Scientist: The target is a HicA-family addiction module toxin from Bacteria candidate phyla: MTDDLGWRELINLAGVCWFVIFEGGKHTKVKAKSGKFITTIPRHHKLDRNLVKGIIKQFRLFGCDC

The starting binder is a nanobody, numbered sequentially along its chain: QVKLQQSGGGLVQPGGSLRLSCAASESLSDSYLMGWYRQAPGNQRELVATIFNPFGKFYADSVKGRFTISRDNAKNTVYLQMNNLEPGDTAVYYCNLRWSDRVIEPEDYWGQGTQVTVSS

Structure prediction before any mutation:
């Protein structure tokens, strides 16, 4: 599980933060319920650690307690 | 319905320690976020700490270095170890669990609350 830090885990986090998810093939868009764009998440089993950190930082800016 | 049962808390002198526990009534998978919030009289409820399985732990600045969140996955229980307690930590502490299967809106569950009082 710790070896699989990727798209699935970030989508699960976005879900528990009440963000809205839109599928786009290779990438998933994440928006706040207000409709504001938050970020995109590449659809890969494993993502670069710095990319993951950046996505989590965006989630925090939009109110996720993560 | 998931129920969260809290335990721990009480009265302690400044500099003391307490450990809070929060047990969920059902086993939930990796799609949950558990954490602790607190509310003092006259204040809004504020985040203390959260834990999300693959990404680890997050702490409010006011408690970093003094509080440690942890969990026992087999028992679906989360703990908050509180060290070097200060009068400003006096509050009712609430355990929270948020869960989502990503198809529907997340479900939000709260424990009953436990009083922590730090006084000289």
């Amino acid at each position: 599980m710790t070896d699989d830090l990727g798209w699935r885990e970030l989508i699960n986090l976005a879900g528990v933060c009440w963000f809205v998810i839109f599928e786009g093939g290779k990438h998933t868009k994440v928006k706040a319920k207000s409709g504001k764009f938050i970020t995109t998440i590449p659809r890969h089993h494993k993502l670069d650690r710095n990319l993951v950190k950046g996505i989590i930082k965006q989630f925090r800016l939009f109110g996720c307690d993560c | 319905q998931v129920k969260l049962q809290q335990s721990g808390g009480g009265l302690v002198q400044p500099g003391g320690s307490l450990r809070l526990s929060c047990a969920a009534s059902e086993s939930l998978s990796d799609s949950y976020l558990m954490g602790w919030y607190r509310q003092a009289p006259g204040n809004q409820r504020e985040l203390v700490a959260t834990i999300f399985n693959p990404f680890g732990k997050f702490y409010a600045d006011s408690v970093k270095g003094r509080f440690t969140i942890s969990r026992d996955n087999a028992k679906n229980t989360v703990y908050l170890q509180m060290n070097n307690l200060e009068p400003g930590d006096t509050a009712v502490y609430y355990c929270n669990l948020r869960w989502s299967d990503r198809v529907i809106e997340p479900e939000d569950y709260w424990g009953q609350g436990t009083q922590v009082t730090v006084s000289s």

How does it sit?

Colleague: Every structure and binding effect here is computed, not measured. CDR2 lies against the target's helices, with binder F55 among target L5, L10, L13, V52 and I56. CDR1 and CDR3 meet target N12 and V16, CDR3 also reaches W18, and framework Y37 hydrogen-bonds to target D65.

Scientist: Binder L33, in CDR1, rests on target V16. Any binding benefit from L33->R?

Colleague: None. It's a large predicted liability, with no reliable pose. A charged side chain probably suits that nonpolar patch poorly.

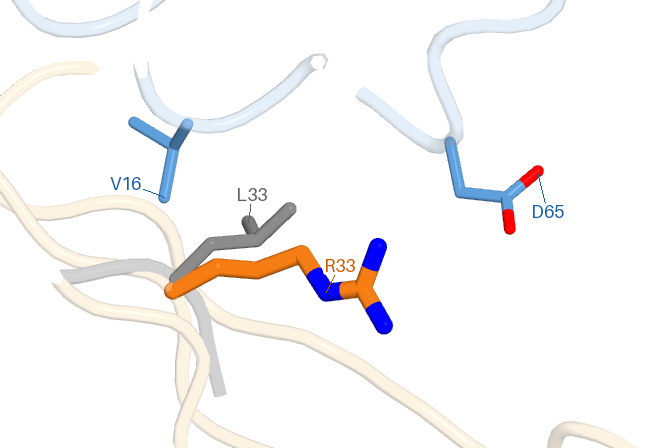
L33->R near target V16 and D65, with the old side chain gray, the new one orange and target residues blue. Each close-up shows one of several predicted models, with close polar atoms joined by dashes; some don't hold up in repeat predictions, and the text doesn't count them.

Scientist: In CDR3, E105 forms a salt bridge with target K33. Does E105->W leave binding intact?

Colleague: No, predicted binding suffers badly, and no convincing complex forms. Tryptophan removes the charge and adds bulk; either could matter.

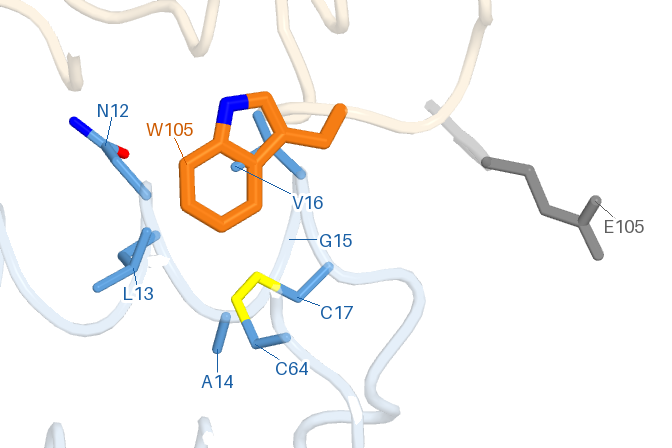
E105->W overlaid on the parent's pose, near target N12, G15 and V16.

Scientist: N53, in CDR2, has no consistent target contact. Does the N53->G mutant outperform the parent sequence?

Colleague: It does in the prediction, and becomes the parent. G53 only grazes target L5, but the pose shifts: binder D30 reaches target L5 and binder L33 reaches L13, while binder T50 releases D65. Glycine's small size or backbone freedom may let the loop settle differently.

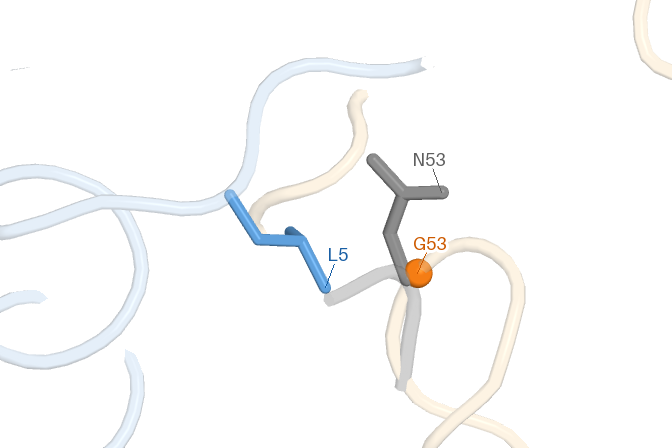
N53->G near target L5, with the old binder overlaid on the new pose.

Scientist: F58, in CDR2, lies against target R60 and C66. Any benefit from F58->N?

Colleague: Yes, a predicted benefit, so it's carried forward. Asparagine keeps both contacts, and binder S100 gains a backbone hydrogen bond to target N12. A smaller, polar residue may suit the charged R60 better.

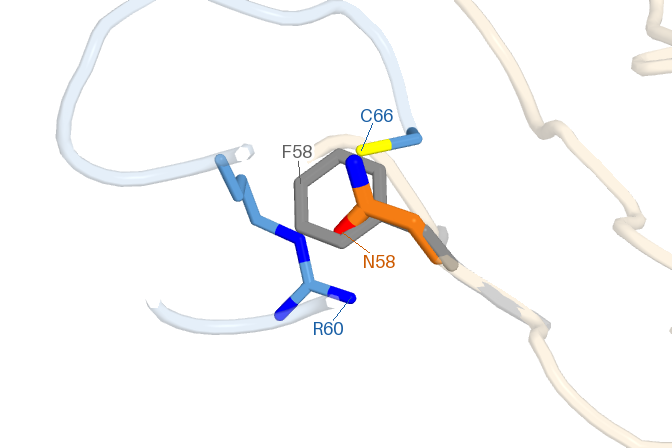
F58->N beside target R60 and C66.

Scientist: F55 now touches target L5, R49, V52 and K53, binder E105 touches W18, and CDR3's P106 touches V16 and W18. Does F55->Q/E105->W/P106->Y leave binding intact?

Colleague: No, predicted binding drops sharply, without a dependable pose. E105->W was already harmful alone, but the blame here can't be apportioned.

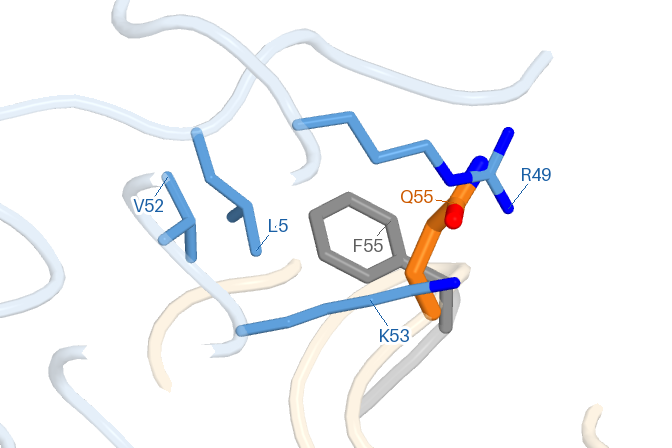
F55->Q overlaid on the parent's pose, among target L5, R49, V52 and K53.

Scientist: D30, in CDR1, contacts target L5. Is it correct that D30->Y outperforms the parent?

Colleague: Incorrect; it's predicted to underperform. Tyrosine keeps L5 and adds target D3, but binder S100 loses its bond to target N12. The ring may nudge the neighbouring loops.

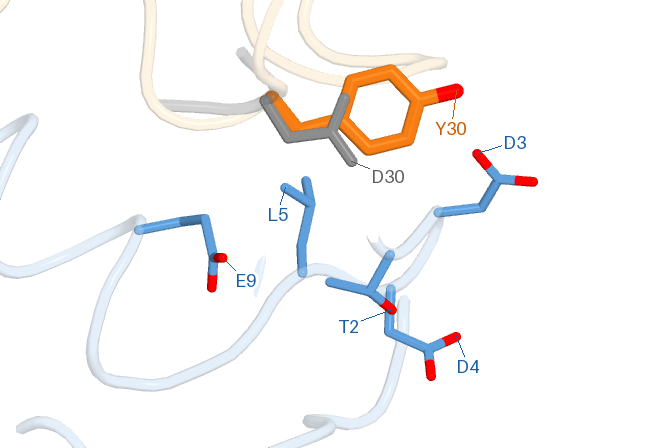
D30->Y near target D3 and L5.

Scientist: F55 has those same four partners, CDR2's G56 grazes target I56, and CDR3's D101 grazes target N12. Any benefit from F55->Y/G56->V/D101->P?

Colleague: Yes, a predicted gain, giving a new parent. Y55 keeps all four partners, V56 packs against target I56, and P101 still only brushes N12. Binder K57 gains a backbone hydrogen bond to target R60, though binder D30 leaves L5 and S31 loses its bond to N12. Added nonpolar packing or a stiffer CDR3 could help, but no single mutation can take the credit.

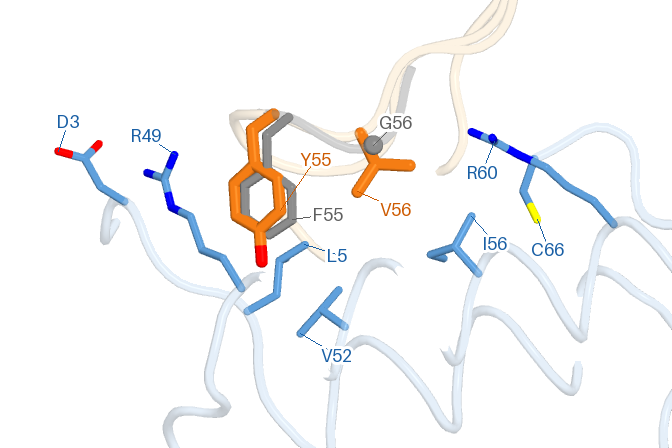
F55->Y/G56->V near target L5, R49, V52 and I56.

Scientist: Binder L33 now touches target L13, V16 and C66, CDR2's T50 again bonds to the backbone of target D65, and P101 brushes N12. Does binding survive L33->F/T50->P/P101->K?

Colleague: It's predicted to be severely impaired, with no trustworthy pose. Phenylalanine may crowd the patch, and proline lacks threonine's hydroxyl and can distort a strand, but the effects aren't separable.

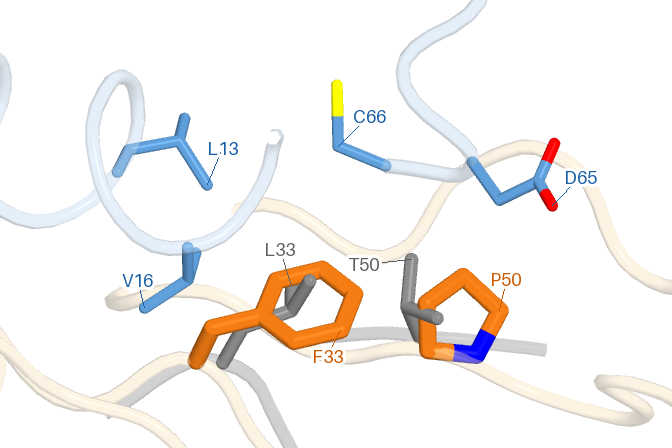
L33->F/T50->P beside target L13, V16, D65 and C66.

Scientist: P106 rests on target W18. Does P106->W outperform the parent?

Colleague: No, it falls short in the prediction. Tryptophan still meets W18, and binder S31 regains its bond to target N12, so contacts don't explain it. Proline may help shape CDR3.

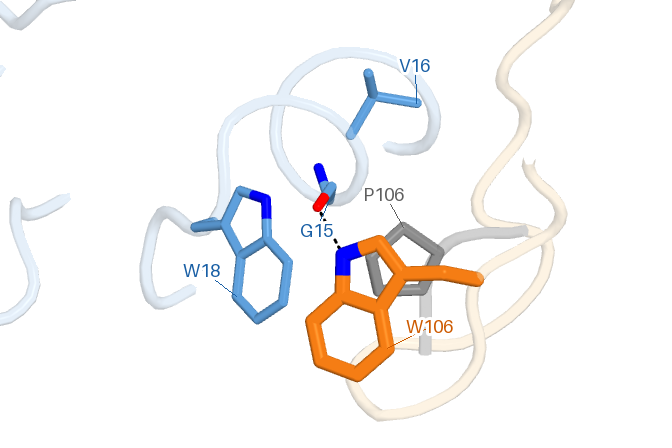
P106->W near target G15, V16 and W18.

Scientist: Binder Y55 touches target L5, R49, V52 and K53; N58 touches R60 and C66; and CDR3's S100 touches G15 and V16. Any benefit from Y55->M/N58->W/S100->K?

Colleague: None. The predicted cost is large, and the pose is unresolved. Losing one ring and enlarging two small interface residues are all plausible causes.

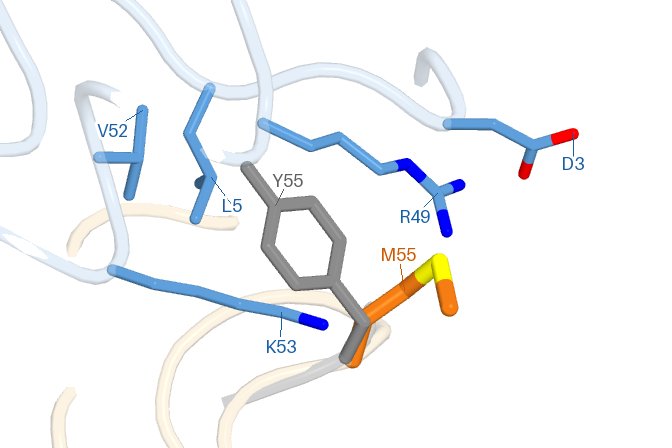
Y55->M overlaid on the parent's pose, among target L5, R49, V52 and K53.

Scientist: Does Y55->T, changing only the residue among those four target partners, leave binding intact?

Colleague: No, modelled binding is far weaker. Threonine touches only target M1, and the pose shifts, taking binder L33 off target L13 and F52 off L5. It's probably too short to replace the ring.

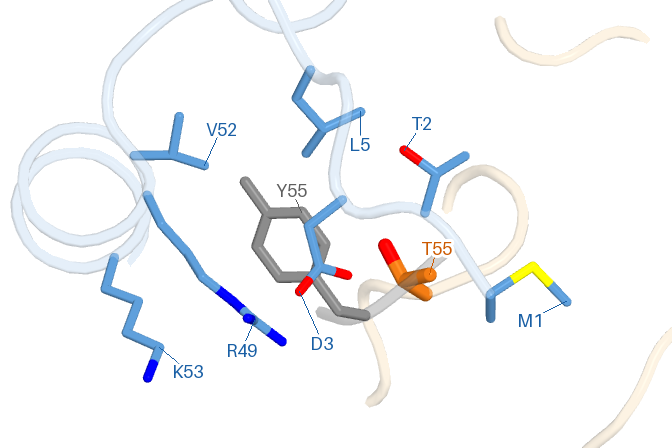
Y55->T near target M1, L5, R49, V52 and K53.

Scientist: F52, in CDR2, packs against target L5, E9 and L13. Is it correct that F52->Y outperforms the parent?

Colleague: Incorrect; it's predicted to do much worse. Tyrosine hydrogen-bonds to target N12 and the E9 backbone, but loses L5, and binder S31 comes off N12. The new bonds may not repay burying a hydroxyl and disturbing the packing.

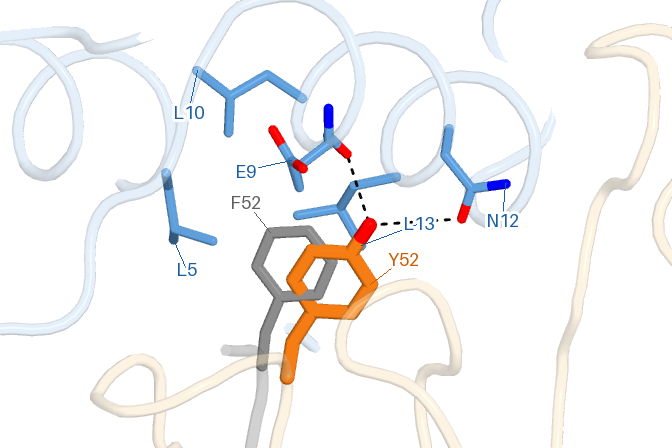
F52->Y among target L5, E9, N12 and L13.

Scientist: P54, in CDR2, sits on target D3 and L5. Any benefit from P54->G?

Colleague: None; a heavy loss is predicted. Glycine makes no lasting contact, and binder Y55 loses target V52. Proline likely supplies both packing and the rigidity that positions the neighbouring ring.

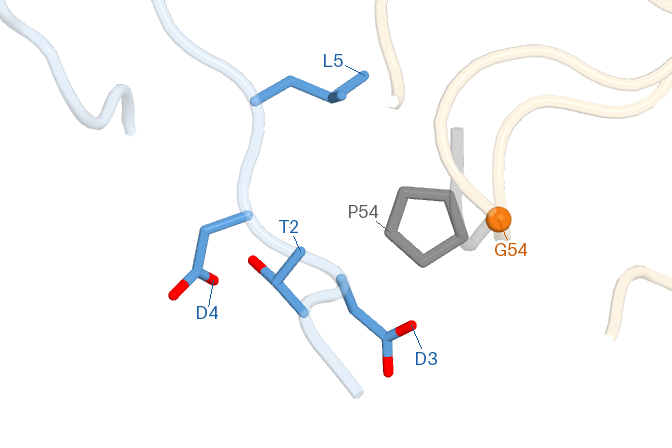
P54->G near target D3 and L5.

Scientist: Y55 has target R49 and K53 beside it, as well as L5 and V52. Does Y55->E leave binding intact?

Colleague: No, predicted binding falls steeply, with no credible pose. Despite the positive charges nearby, the site seems to want a broad surface against L5, V52 and the nonpolar stems of R49 and K53.

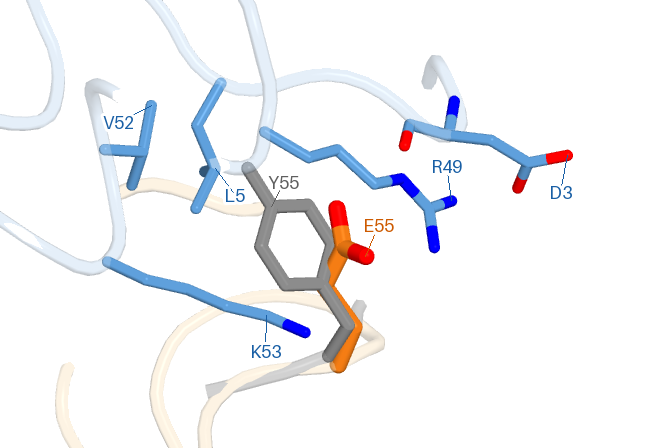
Y55->E overlaid on the parent's pose, among target L5, R49, V52 and K53.

Scientist: G53 only grazes target L5. Does the reversion G53->N outperform the parent?

Colleague: No, it's predicted to trail far behind. Asparagine merely brushes target L5 and E9, yet the pose shifts: binder L33 loses L13, F52 loses L5 and P54 loses D3. That supports the idea that glycine helps its neighbours seat themselves.

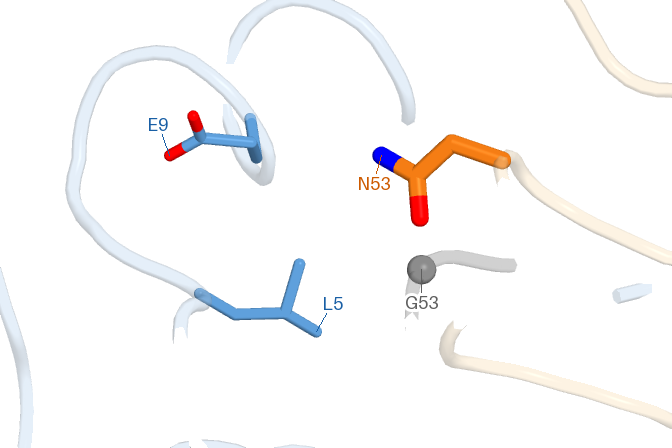
G53->N near target L5 and E9.

Scientist: S31, in CDR1, touches target N12. Any benefit from S31->N?

Colleague: None. It's a major predicted liability. Asparagine still touches N12, so the contacts offer no explanation.

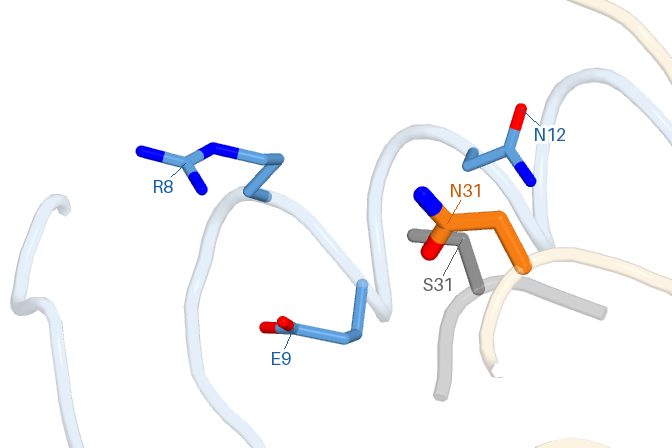
S31->N near target R8, E9 and N12.

Scientist: CDR1's L28 has no regular target contact. In CDR3, W99 grazes target N12 and V16, and V103 packs against I11 and I21. Does L28->F/W99->L/V103->T leave binding intact?

Colleague: No, computed binding is much poorer. F28 stays off the target, L99 only grazes V16, and T103 loses both isoleucines. Binder Y37 and T50 also lose their bonds to target D65. Lost nonpolar packing or altered loop support could be responsible; no mutation is isolated.

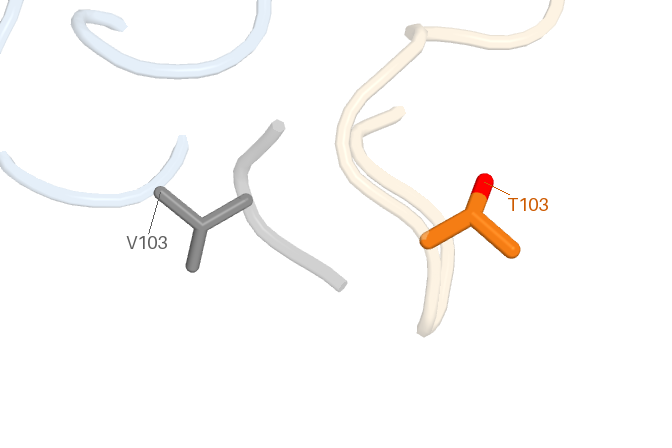
V103->T, with the old binder overlaid on the new pose.

Scientist: Back at Y55, against target L5, R49, V52 and K53, does Y55->Q alone outperform the parent?

Colleague: No, it's predicted to underperform badly. Glutamine touches only target M1, while binder P54 loses D3 and L5, and N58 loses R60. Like threonine and glutamate, it apparently can't stand in for an aromatic ring.

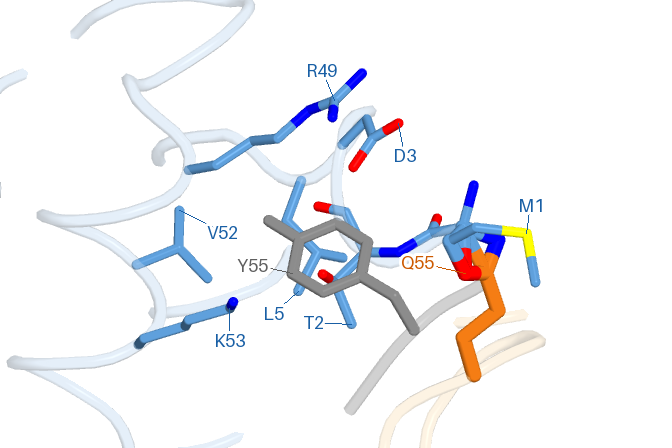
Y55->Q near target M1, L5, R49, V52 and K53.

Scientist: Which design is best overall?

Colleague: The one carrying N53->G/F55->Y/G56->V/F58->N/D101->P. It's predicted to bind far better than the start, with a confidently modelled interface: QVKLQQSGGGLVQPGGSLRLSCAASESLSDSYLMGWYRQAPGNQRELVATIFGPYVKNYADSVKGRFTISRDNAKNTVYLQMNNLEPGDTAVYYCNLRWSPRVIEPEDYWGQGTQVTVSS

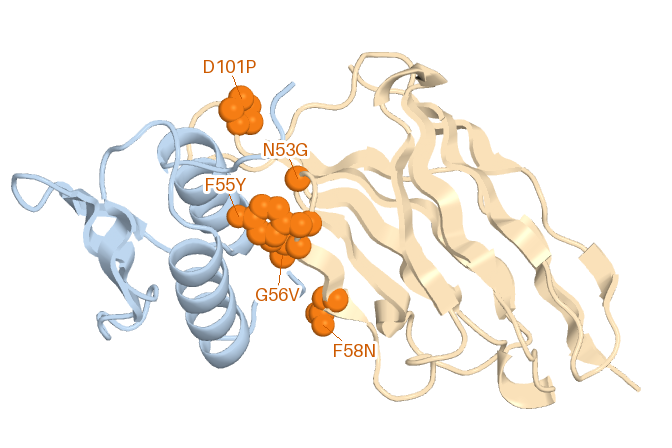
The whole final complex, with the target pale blue, the binder pale orange and side chains that differ from the start as orange spheres.

Scientist: What does this target want from a binder?

Colleague: The predictions favor a closely fitted CDR2. They want an aromatic ring at binder 55 against target L5, R49, V52 and K53, phenylalanine at 52 against L5, E9 and L13, and glycine then proline at 53 and 54. Asparagine is preferred to phenylalanine at binder 58, beside target R60. Binder V56 fits against target I56, though its benefit isn't isolated.

Around that core, they favor keeping binder L33 on target L13 and V16, the small S31 by N12, and P106 on W18. The best model also has binder V103 on target I11 and I21, and binder Y37 and T50 bonded to D65.

They disfavor short or polar replacements for the ring at binder 55, arginine at 33, an added hydroxyl at 52, and bulkier residues at 30, 31, 53, 105 and 106. Extra contacts or hydrogen bonds don't guarantee better predicted binding, especially when existing packing is lost.